Biochemist: The target is 7,8-dihydroneopterin aldolase from the PVC group: MSSDRKTMDQIRLSRITLNTVIGVNPRERKTPQPVNVDLTLHLDLRAAGRRDRLRDTIDYAALVQRVRKVASKSHFRLLESLAEALAGLCLREKRVAAVDVTVEKPQALPGIGVAVTISRSR

The starting binder is a nanobody, numbered sequentially along its chain: QVQLQESGGGLVQAGGSLRLSCAASGSIDNIFFQGWYRQAPGKEREQVAGISVGGIANYADSVKGRFTISRDNDTVYLQMNSLKPEDTAVYYCAAFAFVDDSSDDVALYWGQGTQVTVSS

The two are predicted to dock like this:
């Protein structure tokens, strides 16, 4: 599909552990639960590598803070909805051409985690 | 700040259709996600549909195939077809946005809601 995307540089933000109200069960509506997020940002990093300047890349610390704020303020029922909101957040960065978002509910069923992965591009 | 205003609600017979609109104003360029929620009397507010800044939609299972979310600049729509009495609720639009152009803070904004009543 997108050969440019496969050869494009990336920043991976892995194991972002959040607590968020998510799920359809009544207990889930009142009590935050752990959710794991992985983000893969596809962008061109050549300028940042040449000039060693933060403004030429993504401020990923600030992005993680925004991810945590979305999670803390959201009461989504579906993993897909949280993933879409996080994809939208990432794509607000003009340098980001595409993002892969994985959201995992590690305690979705007894002994079983459930995760959703989506890919979005501008 | 973002202000959201819903319209298009009303009374409709089962099997009918309605189109809800959500007009956004204020700092709308700061929006990165929009959605529709509904709340029936005595029930908790539930997500119905969402749409990202890239225009990709997602839906609750209860409305898949019947409802369609779309966006045209500053307005998000919810086309509701094959309406059932259990779709009766106050429908709210919502948006995640940055608080301002320079802020790292994000907020969830809500409209005032529009009543949809589906009679049998």
């Amino acid at each position: 599909m997108s050969s440019d995307r496969k050869t494009m540089d990336q920043i991976r933000l892995s194991r972002i552990t959040l607590n968020t109200v998510i799920g359809v069960n009544p207990r889930e509506r009142k009590t935050p639960q752990p959710v794991n997020v992985d983000l893969t940002l596809h962008l061109d990093l050549r300028a940042a590598g040449r000039r060693d300047r933060l403004r030429d890349t993504i401020d990923y610390a600030a992005l993680v803070q925004r991810v945590r704020k979305v999670a803390s303020k959201s009461h989504f029922r579906l993993l897909e909805s949280l993933a879409e909101a996080l994809a939208g957040l990432c794509l607000r960065e003009k340098r980001v051409a595409a993002v892969d978002v994985t959201v995992e509910k590690p305690q979705a069923l007894p002994g079983i985690g459930v995760a959703v992965t989506i890919s979005r591009s501008r | 700040q973002v202000q959201l205003q819903e319209s298009g609600g009303g009374l409709v017979q089962a099997g009918g259709s309605l189109r809800l609109s959500c007009a956004a104003s204020g700092s709308i360029d700061n929006i990165f996600f929009q959605g529709w929620y509904r709340q029936a009397p005595g029930k908790e507010r539930e997500q119905v549909a969402g749409i990202s800044v890239g225009g990709i939609a997602n839906y609750a299972d209860s409305v898949k195939g019947r409802f369609t979310i779309s966006r045209d600049n500053d307005t998000v729509y919810l086309q509701m077809n094959s309406l059932k009495p259990e779709d009766t609720a106050v429908y709210y639009c919502a948006a995640f946005a940055f608080v301002d152009d320079s802020s790292d803070d994000v907020a969830l904004y809500w409209g005032q809601g529009t009543q949809v009543t589906v009679s049998s």

Where does it sit?

Structural biologist: On a largely helical face, where the target's Val70, Phe76, Ala85, Gly88 and Leu89 offer nonpolar surface among Arg66, Lys69, Glu84, Arg92 and Arg120. All three CDRs and some framework residues make contact. Every structure and outcome here is computed, with no experiment behind it.

Biochemist: Each step builds on the best design so far, the parent. What does F33Y+G54V do?

Structural biologist: Predicted affinity rises, making this the parent. In CDR1, Tyr33 lies against the target's Phe76, Glu84 and Ala85, just as phenylalanine does. In CDR2, Gly54 has no steady contact, while valine grazes the target's Leu91, Arg120 and Ser121. Such small differences don't clearly explain the gain.

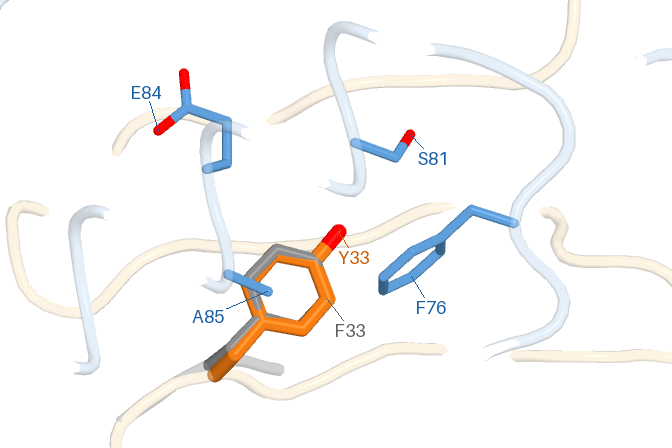
F33Y beside the target's Phe76, Ser81, Glu84 and Ala85, with the old side chain gray, the new one orange and target residues blue. Dashes in these pictures mark polar contacts in a single prediction; the discussion ignores those that don't recur across predictions.

Biochemist: And F32Y+A107I?

Structural biologist: Predicted binding is far weaker, with no reliable placement of the nanobody. The parent's Phe32, in CDR1, nestles against the target's Val70, Gly88, Leu89 and Arg92, where an added hydroxyl may fit poorly. But Ala107 in CDR3, which only brushes the target's Lys73, grows too, so either swap could be responsible.

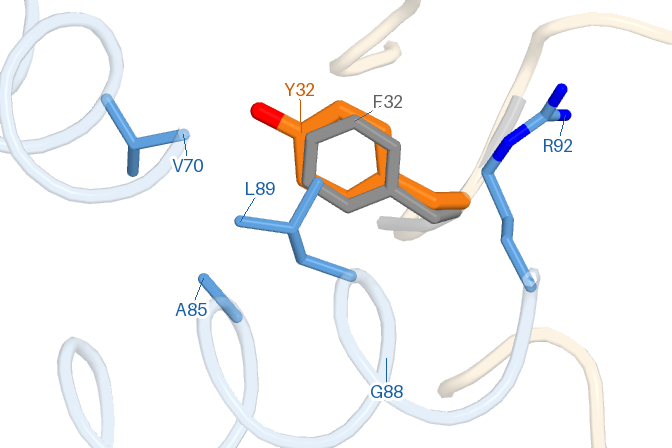
F32Y with the target's Val70, Ala85, Gly88, Leu89 and Arg92.

Biochemist: What about F32L+S52A?

Structural biologist: It is predicted to bind much more weakly, again without a dependable pose. Ser52 in CDR2 hardly reaches the target's Glu84, so I suspect position 32. Leucine is hydrophobic but may not fill the space as the flat ring does.

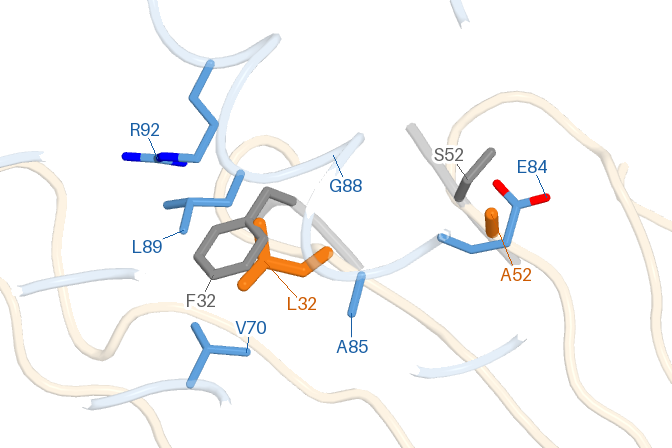
F32L and S52A with the target's Val70, Glu84, Ala85, Gly88, Leu89 and Arg92.

Biochemist: Suppose we take Y33R+I56N.

Structural biologist: Predicted affinity is about level, so the parent stays. Arg33 keeps the target's Glu84 and Ala85 but lets go of Phe76. In CDR2, Asn56 retains isoleucine's contact with the target's Arg120 but loses Glu84. New packing elsewhere, including binder Val54 against target Arg122, may compensate.

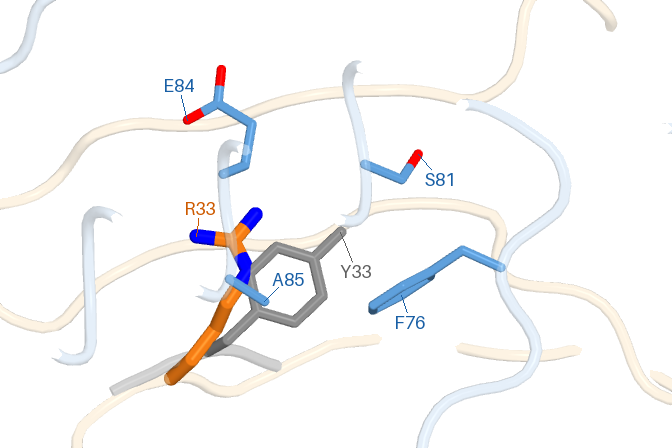
Y33R near the target's Phe76, Ser81, Glu84 and Ala85.

Biochemist: How does S52N+I56S fare?

Structural biologist: Predicted binding is much stronger, and this becomes the parent. Where serine scarcely reaches, Asn52 hydrogen-bonds to both the side chain and backbone of the target's Glu84 and rests on Gly88. Ser56 makes hydrogen bonds to Glu84 and Arg120, which isoleucine only leans on. Neutral polar groups seem well suited to these charged residues, though I can't divide the credit. The gain comes despite binder Asp104 losing its salt bridge to target Arg66.

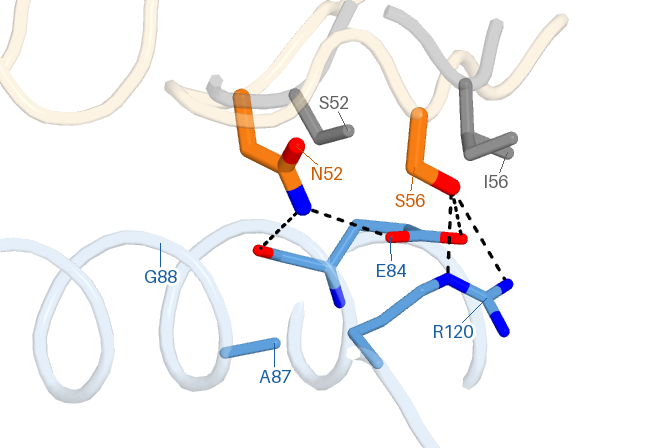
I56S and S52N with the target's Glu84, Ala87, Gly88 and Arg120.

Biochemist: What happens with I31L+V54E?

Structural biologist: Predicted affinity falls, and neither swap is kept. Position 31 in CDR1 just skims the target's Arg92 either way. Glu54 keeps valine's contact with the target's Leu91 and adds a salt bridge to Arg122. However, binder Asn52 loses its bond to the Glu84 backbone, and binder Val53 slips off Leu91. The new charge pair may not repay that disturbance of CDR2.

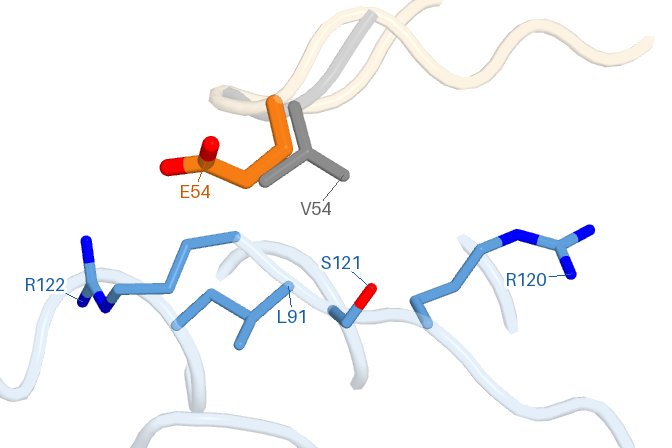
V54E beside the target's Leu91, Arg120, Ser121 and Arg122.

Biochemist: And F32Y+Y33N?

Structural biologist: That pair is predicted to diminish binding sharply, leaving no trustworthy pose. Tyrosine again replaces the phenylalanine on the target's Val70 and Leu89, while Asn33 removes the ring that covers Phe76 and Ala85. Both make a largely nonpolar contact more polar, which may be the trouble.

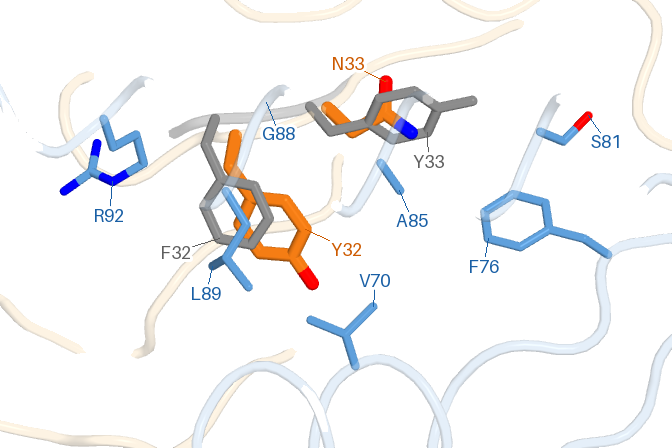
F32Y and Y33N with the target's Val70, Phe76, Ser81, Ala85, Gly88, Leu89 and Arg92.

Biochemist: What does F32Q+Y33F give?

Structural biologist: A steep fall in predicted affinity, and the binder's position is uncertain. Phe33 already sits comfortably in the starting design, which points to Gln32. Its amide is probably a poor substitute for a ring against the target's Val70, Gly88 and Leu89.

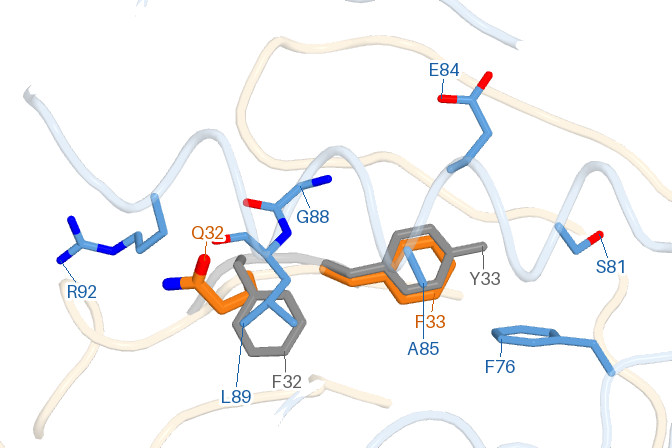
F32Q and Y33F, laid onto the earlier design's pose, with the target's Phe76, Ser81, Glu84, Ala85, Gly88, Leu89 and Arg92.

Biochemist: How about Y33R+N52L?

Structural biologist: It is predicted to bind more weakly, and in a different pose, so the parent stands. Arg33 leaves the target's Phe76 and Ala85, forming a salt bridge with Glu84 but approaching the like-charged Arg120. Leu52 rests on Arg120 and cannot make asparagine's hydrogen bonds to Glu84. Since Arg33 is tolerated alongside I56N, losing those bonds is the likelier cause.

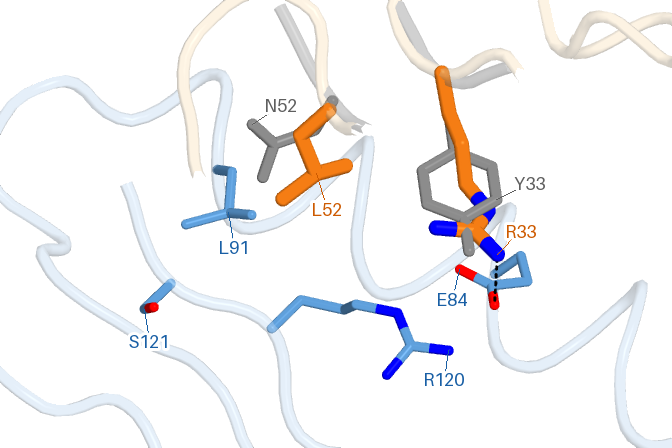
Y33R and N52L, with the old binder laid onto the new pose, near the target's Glu84, Leu91, Arg120 and Ser121.

Biochemist: What comes of D29L+N30K?

Structural biologist: Predicted binding is essentially unchanged, and the swaps are dropped. Position 29 in CDR1 bonds to the target's Arg92 through its backbone, which leucine supplies as well as aspartate. Position 30 only grazes Arg92, as either asparagine or lysine.

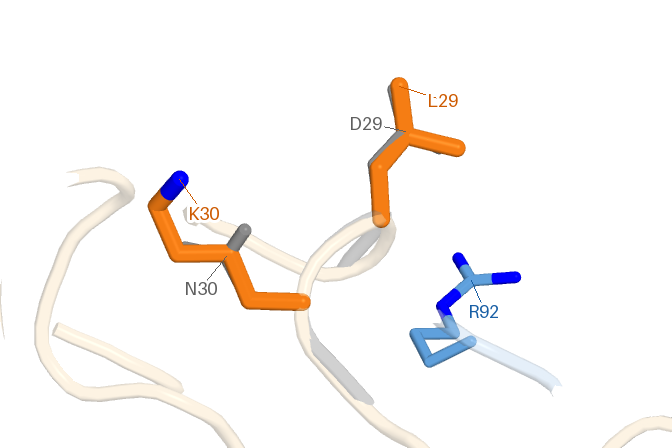
D29L and N30K beside the target's Arg92.

Biochemist: And F98I+D105N, both in CDR3?

Structural biologist: Together they are predicted to boost binding, giving a new parent. Ile98 keeps phenylalanine's contacts with the target's Arg66 and Arg92 but loses Leu89. Asn105 gives up aspartate's salt bridge to Lys69 and only brushes Lys69 and Arg66. The gains lie nearby: the backbone of binder Asp100 bonds to Arg66, Asp101 forms a salt bridge with Arg92, and Asp104 meets Gln65. I infer that the loop settles better as a whole.

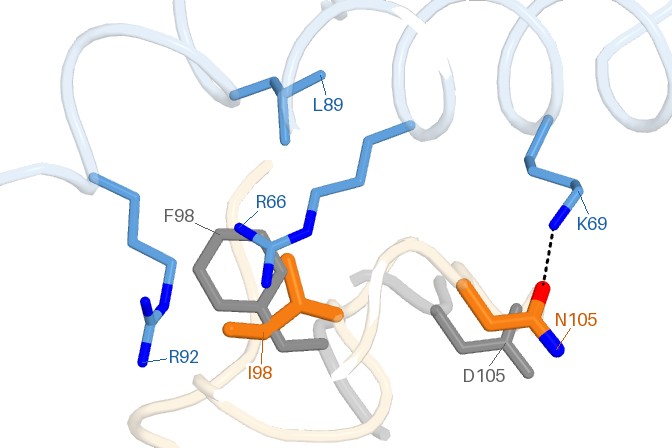
F98I and D105N with the target's Arg66, Lys69, Leu89 and Arg92.

Biochemist: What about N52F+F96L?

Structural biologist: Predicted affinity falls a long way. Phe52 lies against the target's Phe76, Ser81, Glu84 and Ala85 without asparagine's hydrogen bonds, and binder Tyr33 loses Glu84 and Ala85, perhaps crowded out. In CDR3, Leu96 touches the target's Phe76 in place of Val70, Lys73 and Ser74. Either swap could be costly.

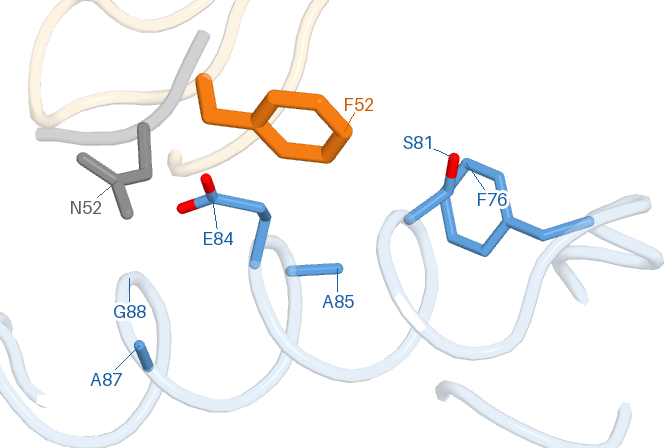
N52F among the target's Phe76, Ser81, Glu84, Ala85, Ala87 and Gly88.

Biochemist: How does N58D+S103G compare?

Structural biologist: Predicted affinity holds steady, so we keep the parent. In CDR2, Asp58 bonds to the target's Ser81 and touches Glu84 just as asparagine does. In CDR3, Gly103 loses serine's backbone bond to the target's Arg66, and binder Asp100 loses its own. Added packing, such as binder Ile98 on target Leu89, may offset that.

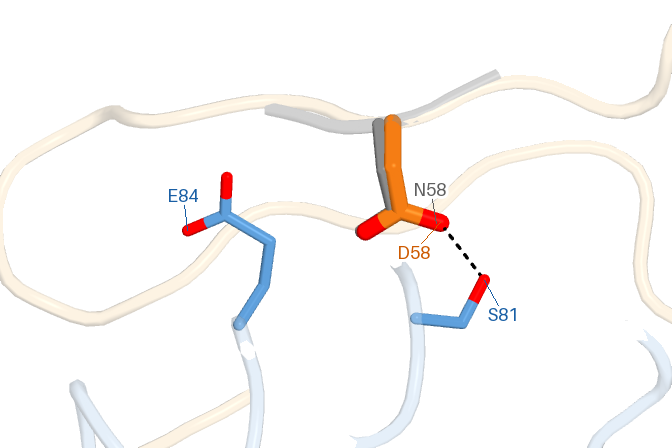
N58D beside the target's Ser81 and Glu84.

Biochemist: And N52D+V106I?

Structural biologist: This variant is predicted to bind far more weakly. In CDR3, Ile106 meets the target's Arg66, Lys69 and Val70 as valine does, although binder Asp100 and Asp101 lose their links to Arg66 and Arg92. Asp52 has asparagine's shape, but its side chain cannot donate hydrogen bonds and puts negative charge beside the target's Glu84. Binder Ser56 loses its bond to Glu84 too. Repulsion is my leading suspect.

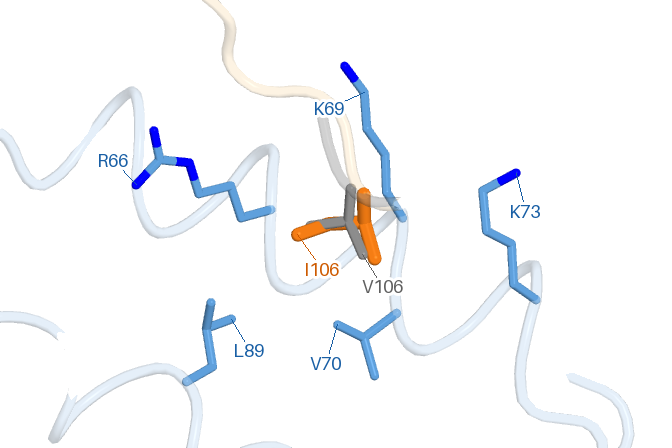
V106I with the target's Arg66, Lys69, Val70, Lys73 and Leu89.

Biochemist: What does N52Y+D101N do?

Structural biologist: Predicted binding is much weaker. Tyr52 still hydrogen-bonds to the target's Glu84 and lies over Ala87 and Gly88, but the bond to the Glu84 backbone goes. Binder Val53 and Val54 come off the target's Leu91, possibly pushed by the ring. Neutral Asn101, meanwhile, forfeits the salt bridge to the target's Arg92. Both losses may contribute.

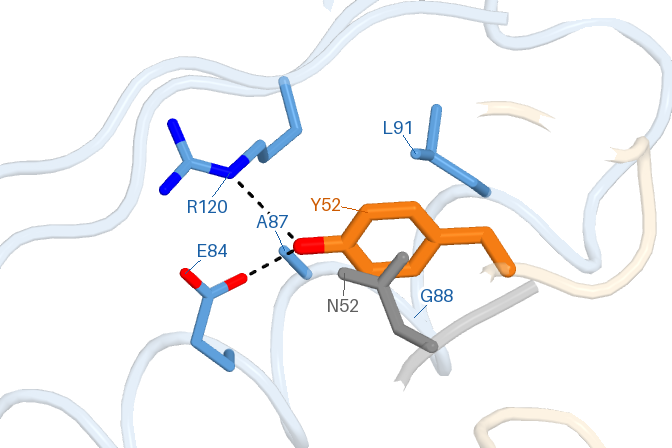
N52Y with the target's Glu84, Ala87, Gly88, Leu91 and Arg120.

Biochemist: Which design is best overall?

Structural biologist: The one carrying F33Y+S52N+G54V+I56S+F98I+D105N, predicted to bind far more tightly than the start, with a confidently modelled interface: QVQLQESGGGLVQAGGSLRLSCAASGSIDNIFYQGWYRQAPGKEREQVAGINVVGSANYADSVKGRFTISRDNDTVYLQMNSLKPEDTAVYYCAAFAIVDDSSDNVALYWGQGTQVTVSS

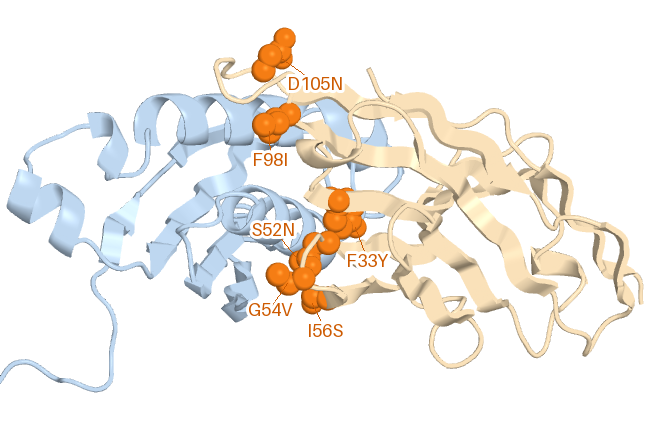
The whole final complex, with the target pale blue, the binder pale orange and side chains that differ from the start as orange spheres.

Biochemist: So what does this target want from a binder?

Structural biologist: With the caution that swaps come in pairs, the predictions favor a hydrophobic center with well-matched polar groups around it. The binder's Phe32 covers the target's Val70, Gly88 and Leu89, with Tyr33 on Phe76 and Ala85, and Phe96 and Val106 also on Val70. In CDR2, they favor small neutral hydrogen-bonders, Asn52 and Ser56, at the target's Glu84 and Arg120, and valines at 53 and 54 against Leu91. In CDR3, they favor Ile98 with Asn105, in a loop whose Asp101 and Asp104 pair with the target's Arg92 and Lys69. Binder positions 29, 30, 58 and 103 appear more forgiving.

They argue against replacing Phe32, even with tyrosine or leucine, and against bulk or negative charge at 52. Nor is a new salt bridge enough: the variants adding one at 33 or 54 also disrupt the hydrogen bonding from position 52 to Glu84, and are predicted to bind more weakly.